# A nanobody against a Rhizoctonia solani mixed lineage kinase domain-containing protein

Target sequence: MDLGVPNEILGIVVAAARDIHKRSQDISVHRRQCTQMAQRCAELVNSLREQEDALENAKLREAVDELEGVLLKIRKKVFEWADLGRVKSFMRQEQVADDIDTFNGLLDTHINKFQILTSIELNRQQRKMDLYRQNDQEEMKEMLHKIIRSVDDLATAVGMRDDVPKLMQTIQEELKGEQPDTEKYQALRGGLDTLHVKTGILPPLTDRMIPNIWTRGNVH

Starting nanobody: QVQLQESGGGLVQAGGSLRLSCAGSGRTSILYTVAWFRQAPGKEREFVSSIELDGDDTVYRDSVKGRFTIARDNAANAVYLQMNSLKPEDTAVYYCAASRLFPPFDYWGQGTQVTVSS

The site combined the target's N-terminal loop, M1 to N7, with helical surfaces bearing basic R18, K22 and R49, nonpolar V14, A15, A42 and V45, and acidic E50, followed by E52 in a loop. Numbering is sequential along each chain, without an antibody scheme.

All structures and binding effects here came from computation rather than measurement. Each step modified the template, the best design up to that point.

## Step 1: L31N

Following L31N, the binder was predicted to bind more weakly. In CDR1, L31 had only grazed target L3, G4 and R49. The polar asparagine left no reliable binding pose, a change those light contacts did not explain.

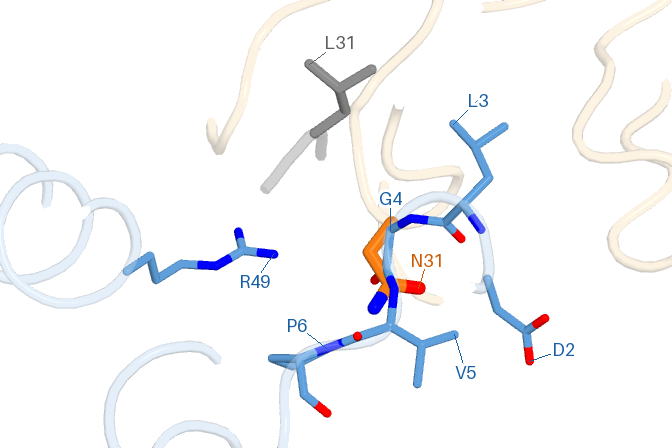
L31N laid onto the earlier pose near target L3, G4 and R49, with the old side chain gray, the new one orange and target residues blue. The close-ups each come from a single predicted structure, whose polar contacts are dashed; some don't hold up in repeat predictions, and the text doesn't count them.

## Step 2: R100L

In the R100L variant, the modelled association was weaker than in the template. R100, in CDR3, had rested against target N46 and formed a salt bridge with target E50. Leucine cannot pair with a charge, and the variant could not be placed with confidence.

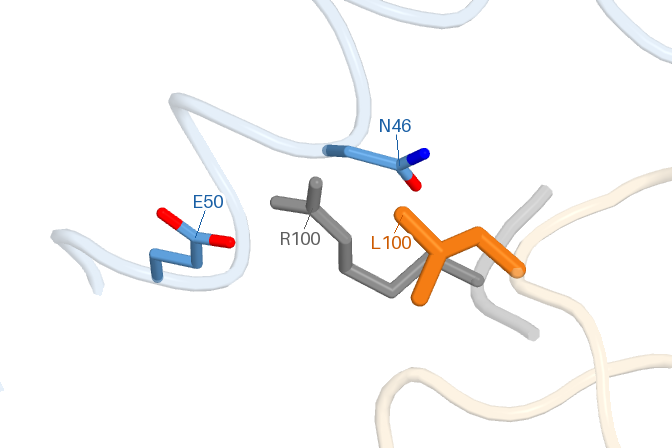
R100L with target N46 and E50.

## Step 3: R27H

R27H appeared to help predicted binding. This CDR1 arginine had formed salt bridges with target E52 and D53 and a hydrogen bond to the target's R49 backbone. Histidine instead lay against target M1, E50 and E52, hydrogen-bonding to the last. A compact ring may have fitted better than a long, charged chain. The variant became the template.

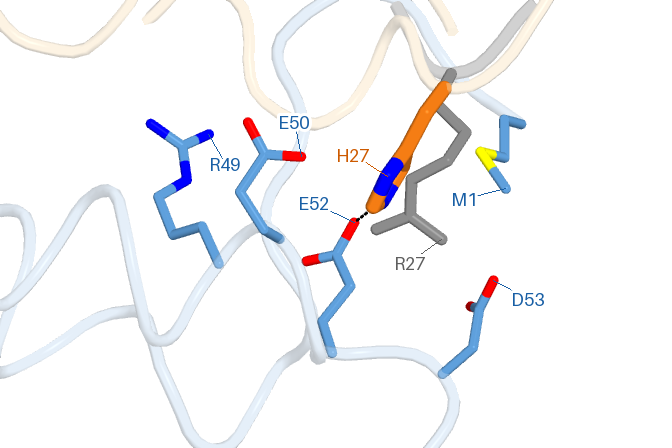
R27H with target M1, R49, E50, E52 and D53.

## Step 4: D54Y

The D54Y variant's predicted grip was looser than before. Tyrosine at this CDR2 position lay against target G4 and P6 and hydrogen-bonded to the backbone of G4 and V5. In this setting, those contacts apparently did not repay the loss of aspartate's salt bridge with target R18.

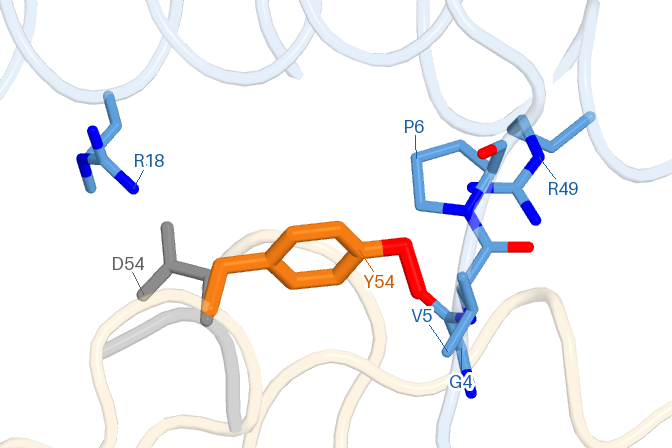
D54Y with target G4, V5, P6 and R18.

## Step 5: R100Q

Following R100Q, modelled binding was much weaker. Glutamine is polar but neutral, so it could not preserve the salt bridge with target E50, and no dependable pose emerged. As with leucine, the result suggested that this template relied on the charge pair.

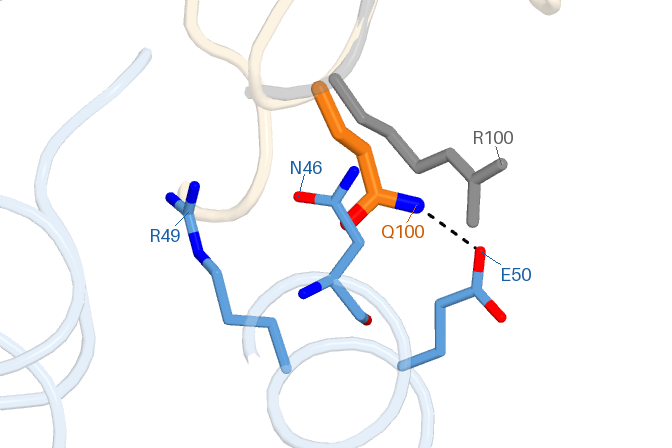
R100Q with target N46, R49 and E50.

## Step 6: L31E

In the L31E variant, the computed association was far weaker than in the template. Despite the nearby positive charge of target R49, glutamate gave no trustworthy pose. Both polar replacements had now fared poorly, so leucine may have supported the shape of CDR1.

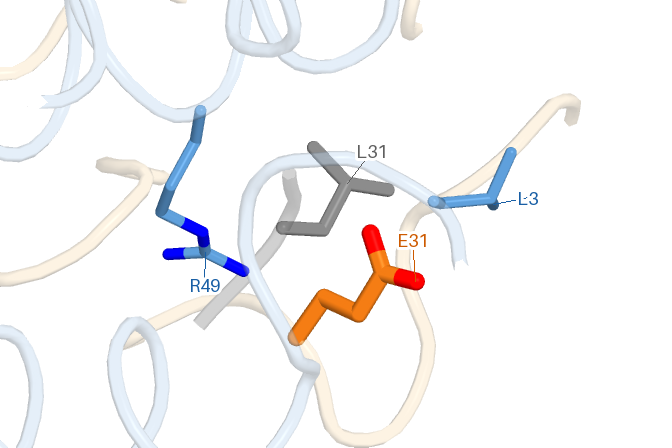
L31E with target L3 and R49.

## Step 7: L53I

L53I seemed to hurt predicted binding. Both isomers rested on target L3 and G4 from CDR2. Elsewhere, binder H27 and S29 lost hydrogen bonds to target E52, while binder T28 and Y32 gained them to the target's D2 backbone and R18, respectively. Branching nearer the backbone may have shifted the fit.

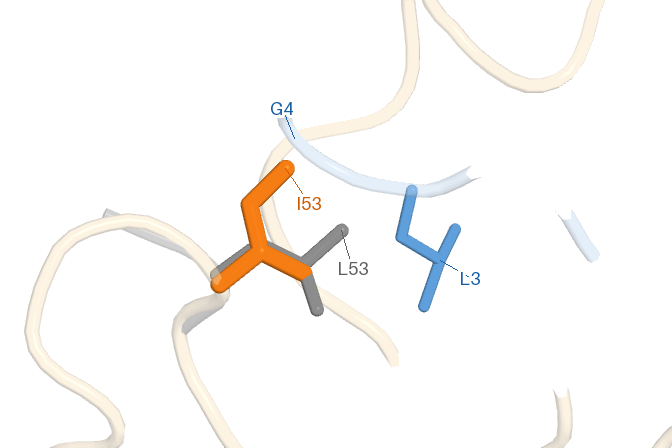
L53I with target L3 and G4.

## Step 8: P103A

The P103A variant's modelled grip was tighter than before. Proline had made no persistent target contact, and alanine only brushed target N46. Neighbouring F102, however, gained contact with target K22 and a hydrogen bond from its backbone to target Q39. Removing proline's rigid ring probably let CDR3 settle more favorably. This variant became the template.

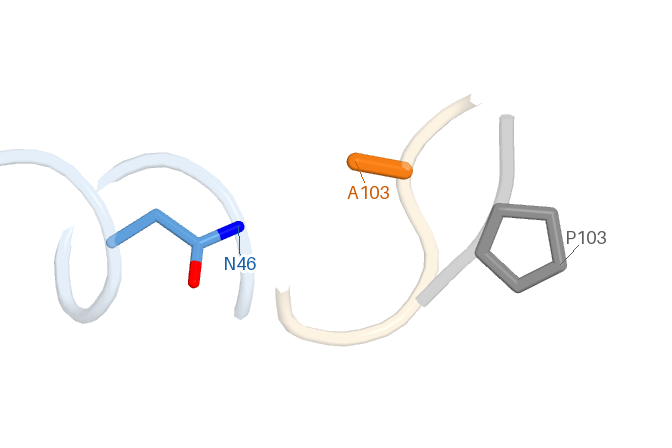
P103A with target N46.

## Step 9: T28I, S29R and D54Y

Following T28I, S29R and D54Y together, the binder was predicted to bind more strongly. I28 kept threonine's contact with target L3 and backbone hydrogen bond with G4, and also touched D2. R29 retained its backbone bond to target R49, replaced serine's hydrogen bond to target E52 with a salt bridge, and reached the target's D2 charge and V5 backbone.

Y54 now covered target P6, V14 and A15, a nonpolar patch suited to an aromatic ring. Target R18 lost D54 as a partner but gained salt bridges with binder E52 and D57. That compensation might explain the contrast with step 4, although no single substitution could be credited. All three entered the template.

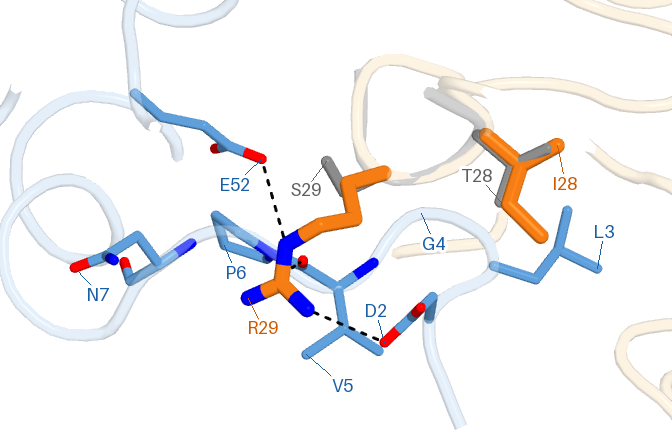
T28I and S29R with target D2, L3, G4, V5 and E52.

## Step 10: R29S, Y32E and R100Q

In the variant with R29S, Y32E and R100Q, the predicted association was about as strong as in the template. S29 gave up arginine's salt bridges but hydrogen-bonded to target E52. In CDR1, E32 exchanged tyrosine's contact with target R18 for salt bridges with R18 and R49. Q100 lost the E50 salt bridge but hydrogen-bonded to the target's N46 backbone.

Gains and losses may have balanced, and R100 was evidently dispensable in this combination. The template was retained.

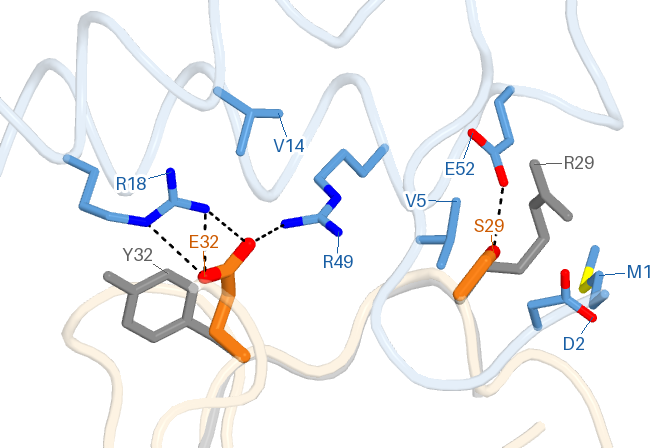
R29S and Y32E with target D2, R18, R49 and E52.

## Step 11: Y54K

Y54K appeared to weaken modelled binding. Lysine abandoned the ring's contacts with target P6, V14 and A15 and scarcely reached target R18. A flexible, positive side chain was probably ill suited to a nonpolar patch beside an arginine.

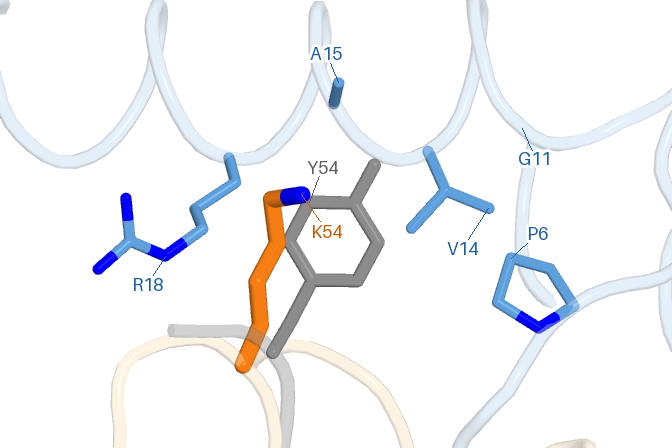
Y54K with target P6, V14, A15 and R18.

## Step 12: Y32E

The Y32E variant's computed grip was about the same as before. Tyrosine had leaned on and hydrogen-bonded to target R18, whereas glutamate formed salt bridges with R18 and R49. Meanwhile, binder E52 lost its pairing with R18, and Y54 lost contact with target P6 and V14, possibly cancelling any benefit. The template kept Y32.

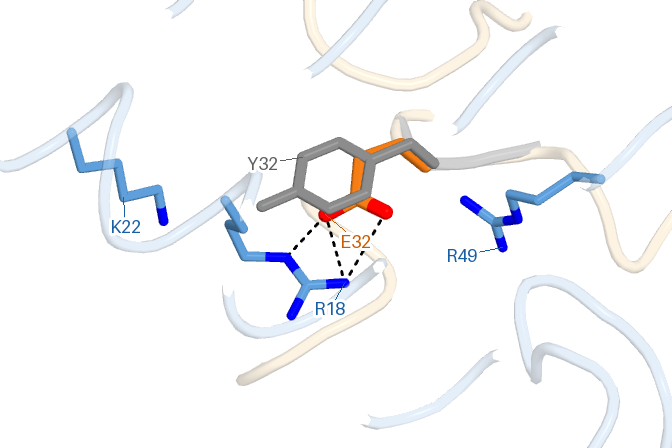
Y32E with target R18, K22 and R49.

## Step 13: Y32S

Following Y32S, predicted binding was essentially unchanged. Serine gave up target R18 and hydrogen-bonded to target R49 instead. Position 32 thus seemed to accept quite different side chains able to engage either arginine. The template again stayed as it was.

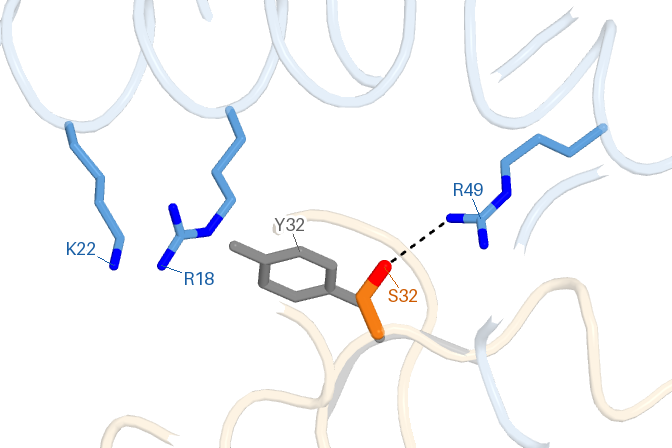
Y32S with target R18, K22 and R49.

## Step 14: E52R

In the E52R variant, the modelled association was far weaker than in the template. The binder's E52, in CDR2, had formed salt bridges with target R18 and K22. Reversing its charge probably turned attraction into repulsion, and no reliable pose remained.

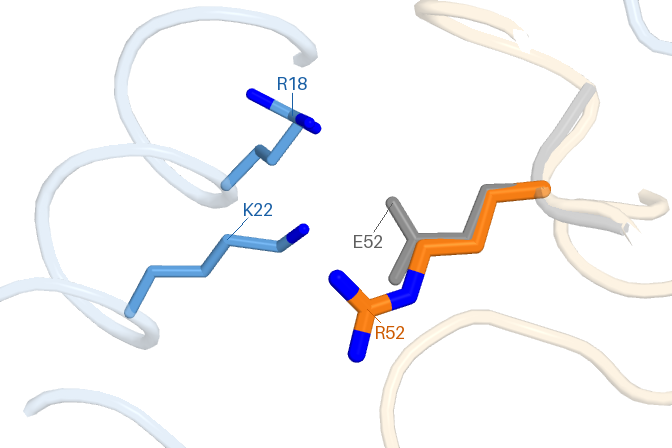
E52R laid onto the earlier pose near target R18 and K22.

## Step 15: I28Y, E52R and R100F

Together, I28Y, E52R and R100F seemed to hurt predicted binding severely, leaving the pose uncertain. They replaced an isoleucine lying against target D2 and L3, along with the salt-bridge partners of target R18, K22 and E50. Since E52R alone had been very damaging, the effects of the aromatic substitutions could not be judged.

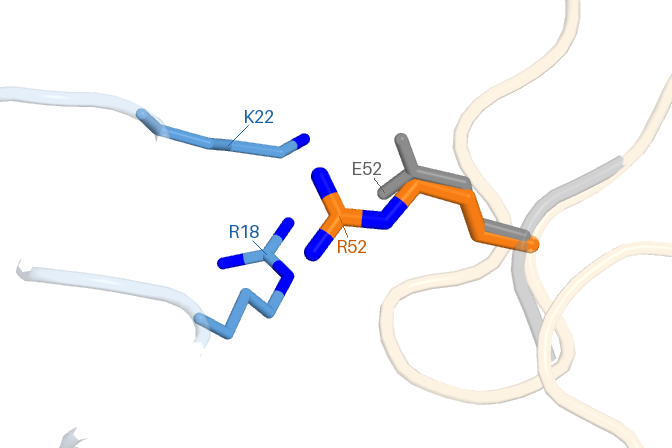
E52R laid onto the earlier pose near target R18 and K22.

## Step 16: R29K

The R29K variant's predicted grip was looser than before. Lysine kept the backbone hydrogen bond to target R49 but lost arginine's contacts with target D2, V5 and E52. Framework N74 and N77 also lost their hold on the target's N-terminal loop. Positive charge alone was apparently insufficient, perhaps because arginine's broad guanidinium group can reach several partners at once.

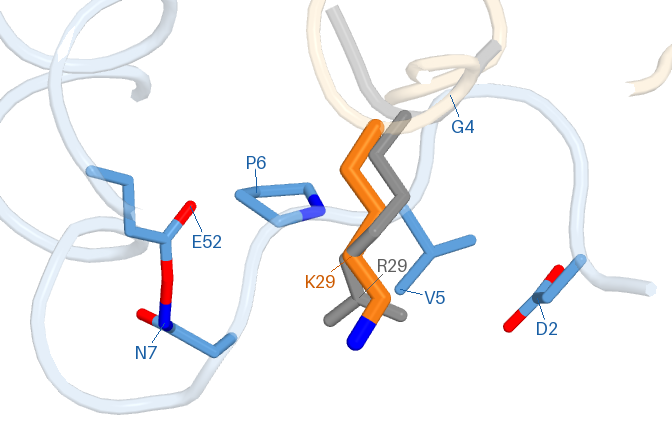
R29K with target D2, V5 and E52.

## The resulting design

The best design was that of step 9, carrying R27H, T28I, S29R, D54Y and P103A. It was predicted to bind far better than the starting nanobody, with a confidently modelled interface.

Final sequence: QVQLQESGGGLVQAGGSLRLSCAGSGHIRILYTVAWFRQAPGKEREFVSSIELYGDDTVYRDSVKGRFTIARDNAANAVYLQMNSLKPEDTAVYYCAASRLFAPFDYWGQGTQVTVSS

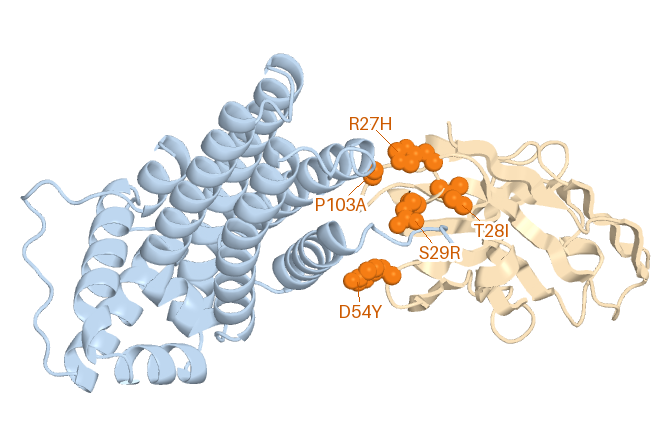
The final complex, with the target pale blue, the binder pale orange and side chains that differ from the start as orange spheres.

## What the target wanted from a binder

The predictions favored acidic binder residues, E52 and D57, opposite target R18 and K22. Along the target's N-terminal loop, they favored leucine at 53 and the combination of I28, R29 and Y54, which supplied nonpolar contact, charge pairing with target D2 and E52, and cover for P6, V14 and A15. Histidine was preferred to arginine at 27.

In CDR3, L101 and F102 provided hydrophobic contact with the helices around target A42, and alanine was preferred to proline at 103. Arginine at 100, facing target E50, was the safest choice, although glutamate at 32 and serine at 29 accompanied a tolerated glutamine there. Position 32 accepted tyrosine, glutamate or serine.

The predictions argued against arginine at binder position 52, lysine at 29 or 54, isoleucine at 53, and polar replacements for L31.